The binder, a nanobody, covers a mostly helical surface with an adjoining stretch of strand on excinuclease ABC subunit B from Roseobacteraceae, whose sequence here may be a single domain. Every structure below is predicted, and every binding outcome is inferred from those models, with nothing measured.

Target: MKWVIALAPLAVMAACASPQQQCLSNATQDLRINAFLIAQTEANLERGFAIDQQQRVTRRPTFCRTEDNGFRFGCADVRVRNVAVPQAINLETERDTLDQLLATRAQLQRRTDTAVAECRRMFPA

Starting binder: QLQLVESGGGLVQAGGSMRLSCAASRNIRSYEVGWHRQAPGKQRELVAKIVIGATIYADSVKGRFTISRDNTKNTVYLQMNSLKVEDTAVYYCAALVVEGQLRYWGQGTQVTVSS

The two are predicted to dock like this:
Amino acid sequence: MKWVIALAPLAVMAACASPQQQCLSNATQDLRINAFLIAQTEANLERGFAIDQQQRVTRRPTFCRTEDNGFRFGCADVRVRNVAVPQAINLETERDTLDQLLATRAQLQRRTDTAVAECRRMFPA
Amino acid sequence: QLQLVESGGGLVQAGGSMRLSCAASRNIRSYEVGWHRQAPGKQRELVAKIVIGATIYADSVKGRFTISRDNTKNTVYLQMNSLKVEDTAVYYCAALVVEGQLRYWGQGTQVTVSS
């Protein structure tokens, strides 16, 4: 019997991450966010202000097709991009944020270590 | 893309309580979410924010206001107690994508504290 090897091409939608990698990504999220926030807050304190990304919308006239197969000018070409914008901060509040993030780091590390071990047990490599 | 809808504002007498809600169109567990307010003729100021590992309040509201999050409802709350006339403002919910630093704003809800 010669055609039993005909594999279905269902692998076209191959997953980007294994079950273990997905589990590990979820398990480490809070610790990664804590580390990012500590670095960001330290940078804000050193700099004296925060930096936020804001969406900027630009509109410009362009040509577009009409329903009757014609063209007209004056249609909107709308573009959206992110722009870095300085934001004023209260330094006392920012220091309080940093102190709280540092104070919770050890707890998050222990939770993460436990969750990572569980991921590896449930989804061995 | 993220949409934030505030509710719960209105008129309240001084000394009263009010709860604001900010419903998000998707999960915001990993976001920094906060309430800001703007009184007439003043600059917008942070009132409270919540993020994984920290809850921060402006000095003017400490002990009176409480921010909380219900991740099953994608909603952040601001419980405001012992309200003062000085708390009168438009209150805005804001959510920051922490790793992208992109901030989304709601439309705002009016809170008016009468004496």

Residues are numbered sequentially along each chain, not by an antibody scheme. Each round changes the best design so far and is judged against it.

## Round 1: Val98Ile

Problem: Binder Val98, in CDR3, rests against target Phe36 and Leu37. How would Val98Ile change the binder's engagement with the target?

Solution: Predicted engagement stays about the same, so valine remains. Isoleucine meets the same pair, and binder Ser30 gains contact with target Ile33. This hydrophobic patch seems to accept an extra carbon without rewarding it.

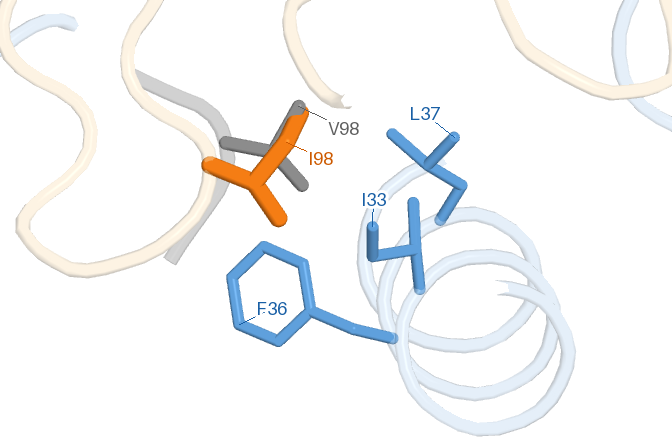
Val98Ile, with the old side chain gray, the new one orange, and target Ile33, Phe36 and Leu37 blue. Only one of the repeated predictions is pictured each time, with dashes for its possible hydrogen bonds; the discussion ignores those that don't recur across predictions.

## Round 2: Val51Leu

Problem: Binder Val51, in CDR2, touches target Leu37. Does the Val51Leu variant hold on as well as before?

Solution: Yes, about as well in the prediction, and the change is not kept. Leucine also meets Leu37, suggesting that valine already provides enough bulk.

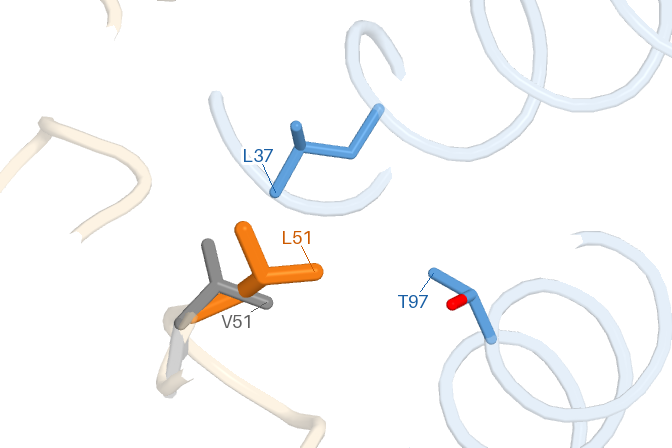
Val51Leu beside target Leu37 and Thr97.

## Round 3: Leu96Arg

Problem: Binder Leu96, in CDR3, has no consistent target contact. True or false: Leu96Arg would cost some binding.

Solution: False; predicted binding is about the same, and leucine stays. Arginine forms a salt bridge with target Asp52, but binder Gln101 trades its hydrogen bonds to target Gln40 and Gln53 for contact with Asn82. The gains and losses may cancel.

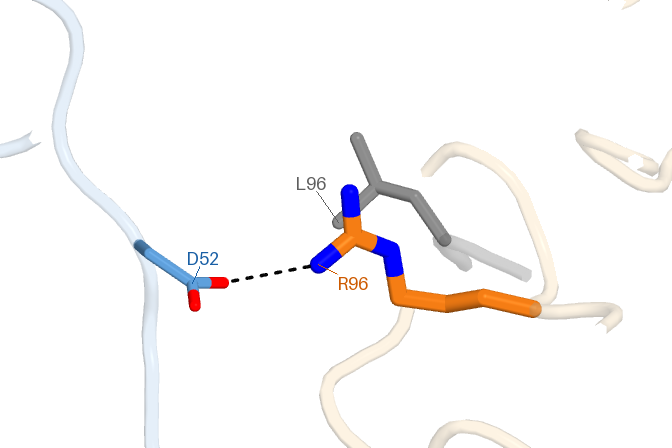
Leu96Arg with target Asp52.

## Round 4: Gln101Val

Problem: Binder Gln101, in CDR3, hydrogen-bonds to target Gln40 and, backbone to backbone, to Gln53. Does Gln101Val weaken the interaction?

Solution: No, the modelled interaction is essentially unaffected, and glutamine stays. Valine lies against target Gln53 and Asn82, packing that may offset the lost hydrogen bonds.

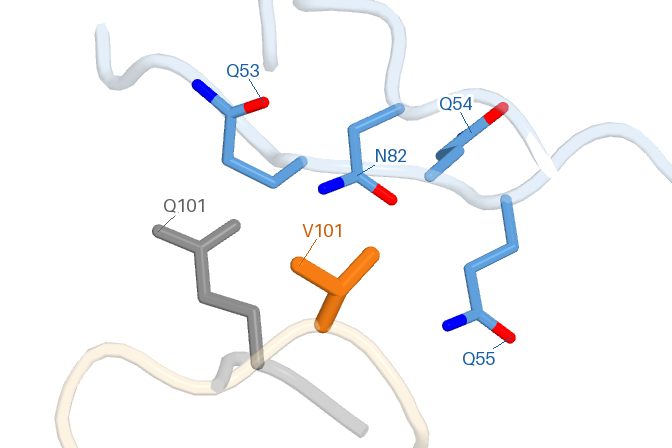
Gln101Val near target Gln53, Gln54, Gln55 and Asn82, with the old binder laid onto the new pose.

## Round 5: Arg103Gly

Problem: Binder Arg103, in CDR3, makes a salt bridge with target Asp52 and a backbone hydrogen bond with Gln53. How does Arg103Gly affect the thermodynamic favorability of binding?

Solution: Predicted favorability drops sharply, so arginine stays. The pose shifts, glycine only grazes target Gln55, and binder Gln101 loses its hydrogen bonds too. Removing the charge and loosening the backbone probably unseat the loop from the target's strand.

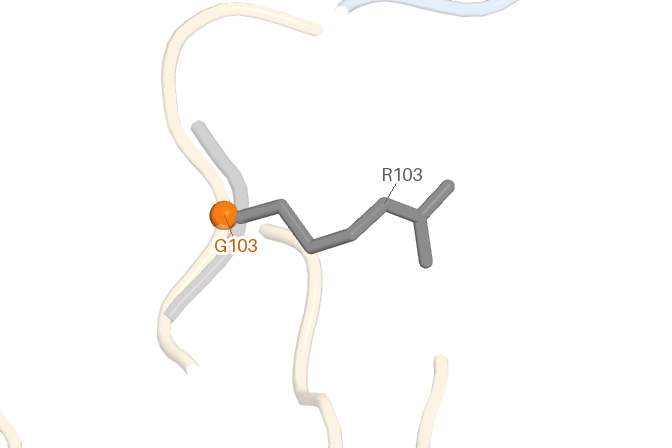
Arg103Gly, with the old binder laid onto the new pose.

## Round 6: Ile52Ala

Problem: Binder Ile52, in CDR2, sits against target Asp30. Is Ile52Ala predicted to strengthen or weaken binding?

Solution: It is predicted to weaken it greatly, and is dropped. No reliable pose emerges, so new contacts cannot be read. Alanine may be too small to fill this spot on the helix.

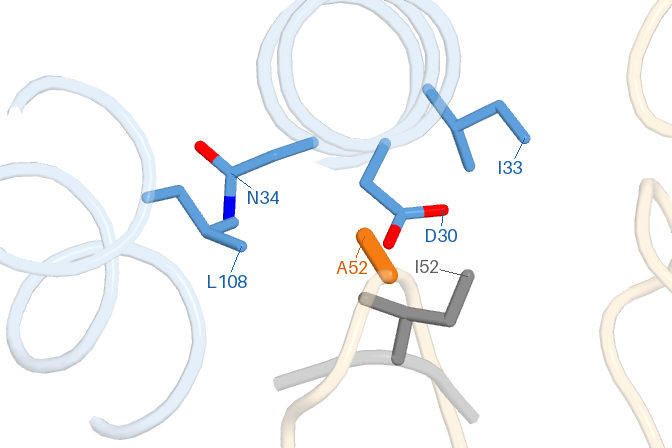
Ile52Ala with target Asp30, Ile33, Asn34 and Leu108.

## Round 7: Ile52Leu

Problem: The same binder isoleucine, against target Asp30, becomes its isomer. How would Ile52Leu change engagement?

Solution: It strengthens predicted engagement, giving a new best design so far. Leucine reaches target Ile33 and Asn34 as well as Asp30. Elsewhere, binder Leu46 meets target Thr93, and binder Lys49 hydrogen-bonds to target Thr97. Branching farther from the backbone probably suits this helical surface.

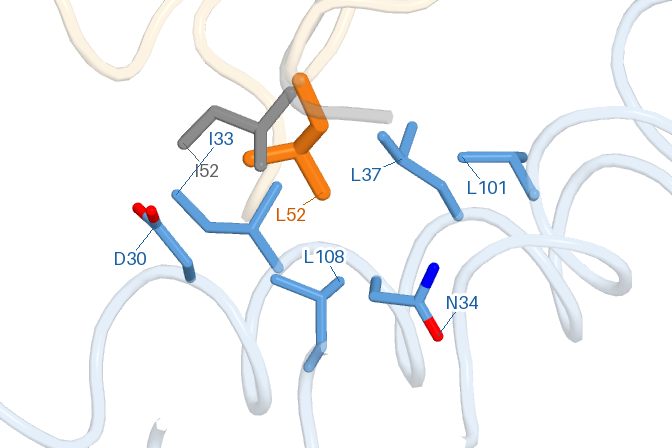
Ile52Leu among target Asp30, Ile33, Asn34, Leu37, Leu101 and Leu108.

## Round 8: Leu52Val

Problem: Binder Leu52 now covers target Asp30, Ile33 and Asn34. Does the Leu52Val variant hold on as well?

Solution: No, it is predicted to hold less well, so leucine stays. Valine touches target Asp30 and Leu108 but gives up Ile33 and Asn34, and binder Lys49 loses its hydrogen bond. Shorter and branched like isoleucine, valine apparently lacks leucine's fit.

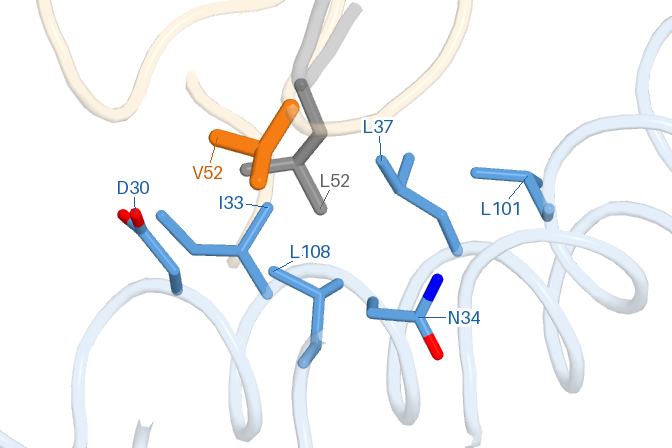
Leu52Val among target Asp30, Ile33, Asn34, Leu37, Leu101 and Leu108.

## Round 9: Gln101Leu

Problem: Binder Gln101 now lies against target Phe36 and Gln40, with its backbone bonded to Gln53. True or false: Gln101Leu would cost some binding.

Solution: False; predicted binding improves, and the change joins Ile52Leu in the best design so far. Leucine keeps those contacts, while binder Gln1 and Tyr104 pick up target Gln55. A nonpolar side chain probably suits the Phe36 ring, provided it reaches that far, which valine does not in round 4.

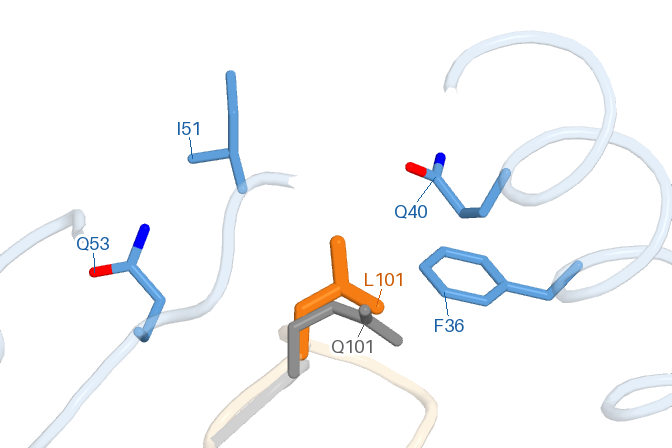
Gln101Leu with target Phe36, Gln40, Ile51 and Gln53.

## Round 10: Ile56Val

Problem: Binder Ile56, in CDR2, nestles against target Thr93, Asp96, Thr97 and Gln100. Does Ile56Val weaken the interaction?

Solution: No, the computed interaction is much the same, and isoleucine stays. Valine loses only Gln100, which gains a hydrogen bond from the backbone of binder Thr55, perhaps in compensation.

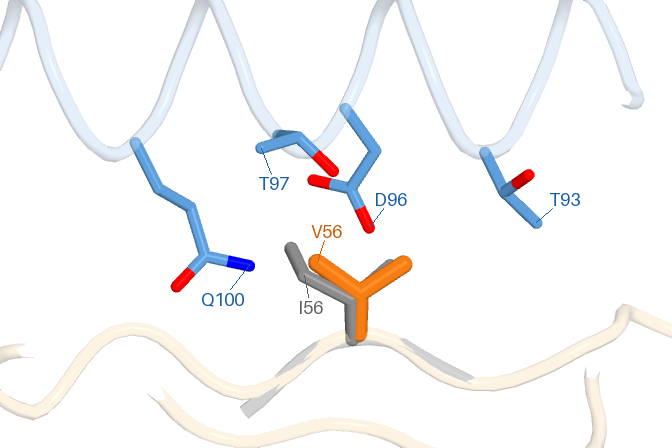
Ile56Val beside target Thr93, Asp96, Thr97 and Gln100.

## Round 11: Lys49Gln

Problem: Binder Lys49, in CDR2, leans on target Thr97 and hydrogen-bonds to it. How does Lys49Gln affect the favorability of binding?

Solution: It goes down in the prediction, so lysine stays. Glutamine keeps the hydrogen bond but not the packing, and binder Ile56 loses target Thr93 and Asp96. Lysine's length, and possibly its positive charge near this acidic helix, seem to matter.

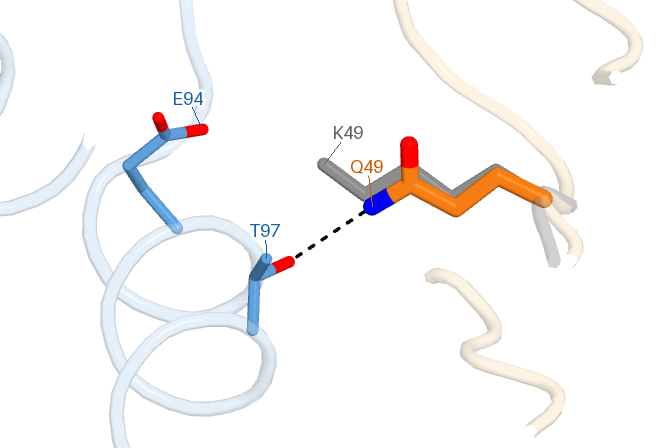
Lys49Gln with target Glu94 and Thr97.

## Round 12: Ile56Leu

Problem: Binder Ile56 still contacts target Thr93, Asp96, Thr97 and Gln100. Is Ile56Leu predicted to strengthen or weaken binding?

Solution: It is predicted to weaken it greatly, and is dropped. Leucine loses Gln100, and binder Leu52 loses target Asn34. The contacts explain little, since the tolerated valine touches the same residues as leucine. Branching next to the backbone, shared by valine and isoleucine, may be what counts.

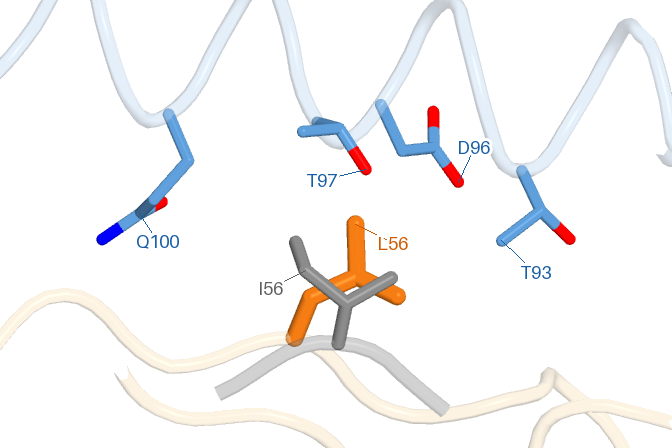
Ile56Leu beside target Thr93, Asp96, Thr97 and Gln100.

## Round 13: Ser30Thr, Val33Met, Gly53Leu

Problem: Binder Ser30, in CDR1, brushes target Gln29 and Ile33, while binder Val33 (CDR1) and Gly53 (CDR2) make no lasting contact. How would Ser30Thr, Val33Met and Gly53Leu together change engagement?

Solution: They strengthen predicted engagement, and all three are carried forward. Binder Thr30 settles against target Gln29 and Ile33, and binder Leu53 covers target Thr104, Gln107, Leu108 and Arg111. Binder Met33 has no regular target partner. The added packing probably helps, but no single change can be credited.

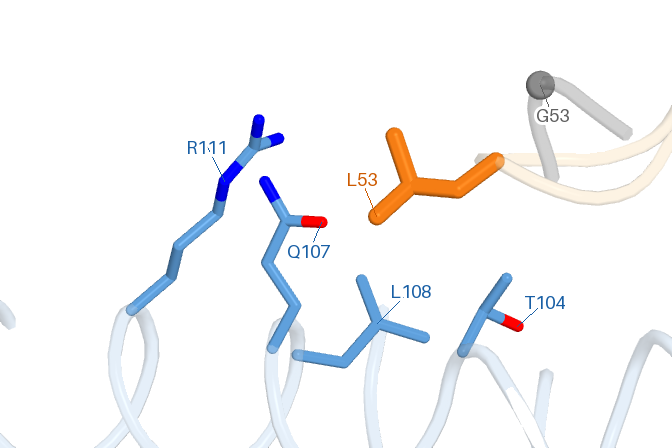
Gly53Leu with target Thr104, Gln107, Leu108 and Arg111.

## Round 14: Arg29Tyr, Leu52Asp, Leu96His

Problem: Binder Arg29, in CDR1, hydrogen-bonds to target Gln29 and forms a salt bridge with Asp30. Binder Leu52 covers target Asp30, Ile33 and Asn34, and binder Leu96 skims target Asp52. Does a variant with Arg29Tyr, Leu52Asp and Leu96His hold on as well?

Solution: No, it is predicted to hold far less well, and none is kept. The model cannot place the binder reliably. Losing a salt bridge and putting a negative charge beside target Asp30 are plausible causes, though their effects cannot be separated.

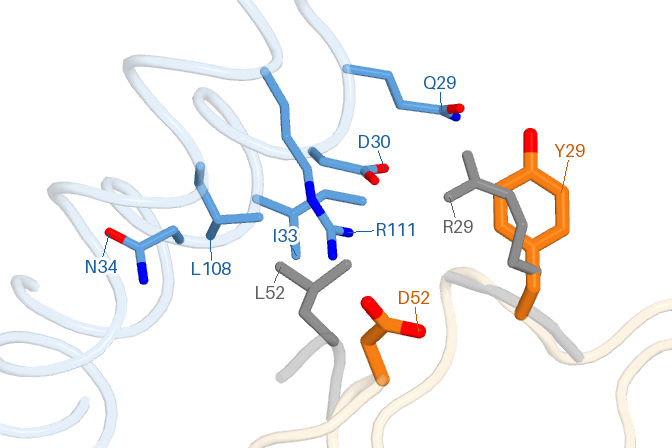
Leu52Asp and Arg29Tyr laid onto the earlier design's pose, near target Gln29, Asp30, Ile33, Asn34, Leu108 and Arg111.

## Round 15: Ala58Ser

Problem: Binder Ala58, in CDR2, only just reaches target Thr93. True or false: Ala58Ser would cost some binding.

Solution: False; predicted binding holds about level, and alanine stays. Serine's contact is equally faint, so its hydroxyl probably has little to do.

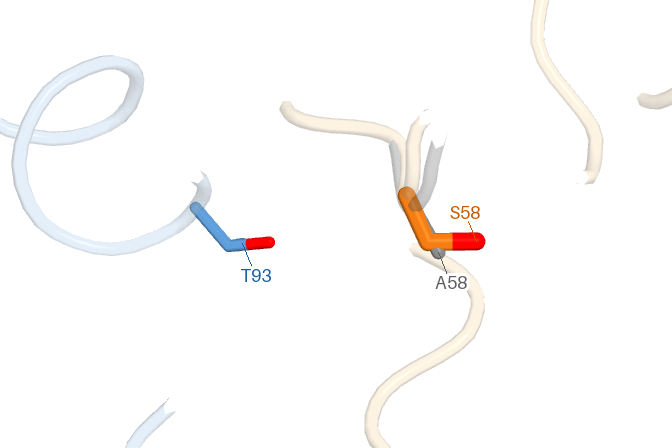
Ala58Ser with target Thr93.

## Round 16: Val51Ile, Thr55Gly, Leu96Ile

Problem: Binder Val51 rests on target Leu37, while binder Thr55 (CDR2) and Leu96 lightly touch target Gln100 and Asp52, respectively. Do Val51Ile, Thr55Gly and Leu96Ile together weaken the interaction?

Solution: Yes, the modelled interaction weakens greatly, and all are dropped. Binder Ile51 and Gly55 keep similar contacts, but Ile96 loses its light touch. Binder Arg103 also loses its packing against target Asp52 and its backbone bond to Gln53. That looser grip on the strand may explain the result, but no one change can be blamed.

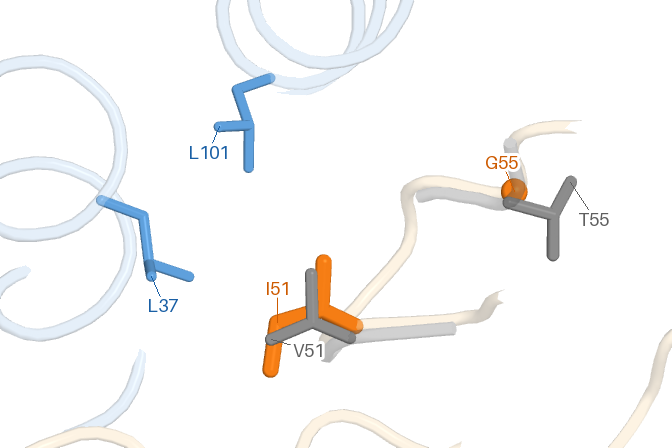
Val51Ile and Thr55Gly with target Leu37 and Leu101.

## What this target wants

The best design overall carries Ser30Thr, Val33Met, Ile52Leu, Gly53Leu and Gln101Leu. Its predicted binding is far better than the start's, and its interface is modelled with confidence.

Final binder: QLQLVESGGGLVQAGGSMRLSCAASRNIRTYEMGWHRQAPGKQRELVAKIVLLATIYADSVKGRFTISRDNTKNTVYLQMNSLKVEDTAVYYCAALVVEGLLRYWGQGTQVTVSS

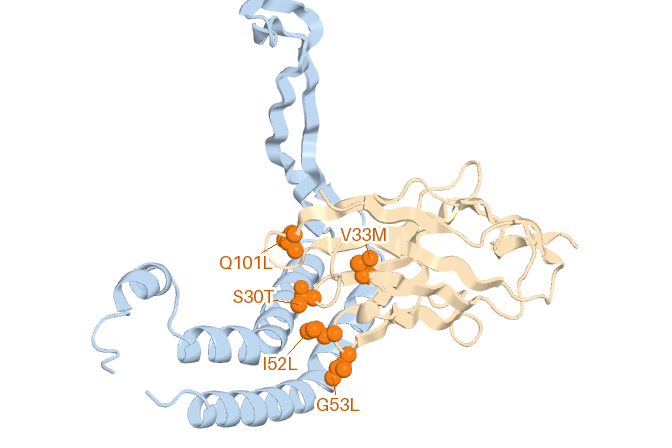
The whole final complex, with the target pale blue, the binder pale orange, and side chains that differ from the start as orange spheres.

Along the helices, the predictions favor nonpolar side chains of particular shapes: leucine at binder 52 against target Asp30, Ile33 and Asn34, isoleucine or valine at binder 56 near target Thr97, and leucine at binder 101 on target Phe36. Binder positions 51 and 98, both on target Leu37, accept valine or the slightly larger leucine and isoleucine, respectively. Binder Thr30, Met33 and Leu53 are favored as a set.

The predictions also favor keeping binder Arg103 paired with the target strand at Asp52 and Gln53, binder Lys49 on target Thr97 and, less certainly, binder Arg29 on target Asp30. In the binder, they argue against glycine at 103, glutamine at 49, leucine at 56, and small or, probably, acidic residues at 52.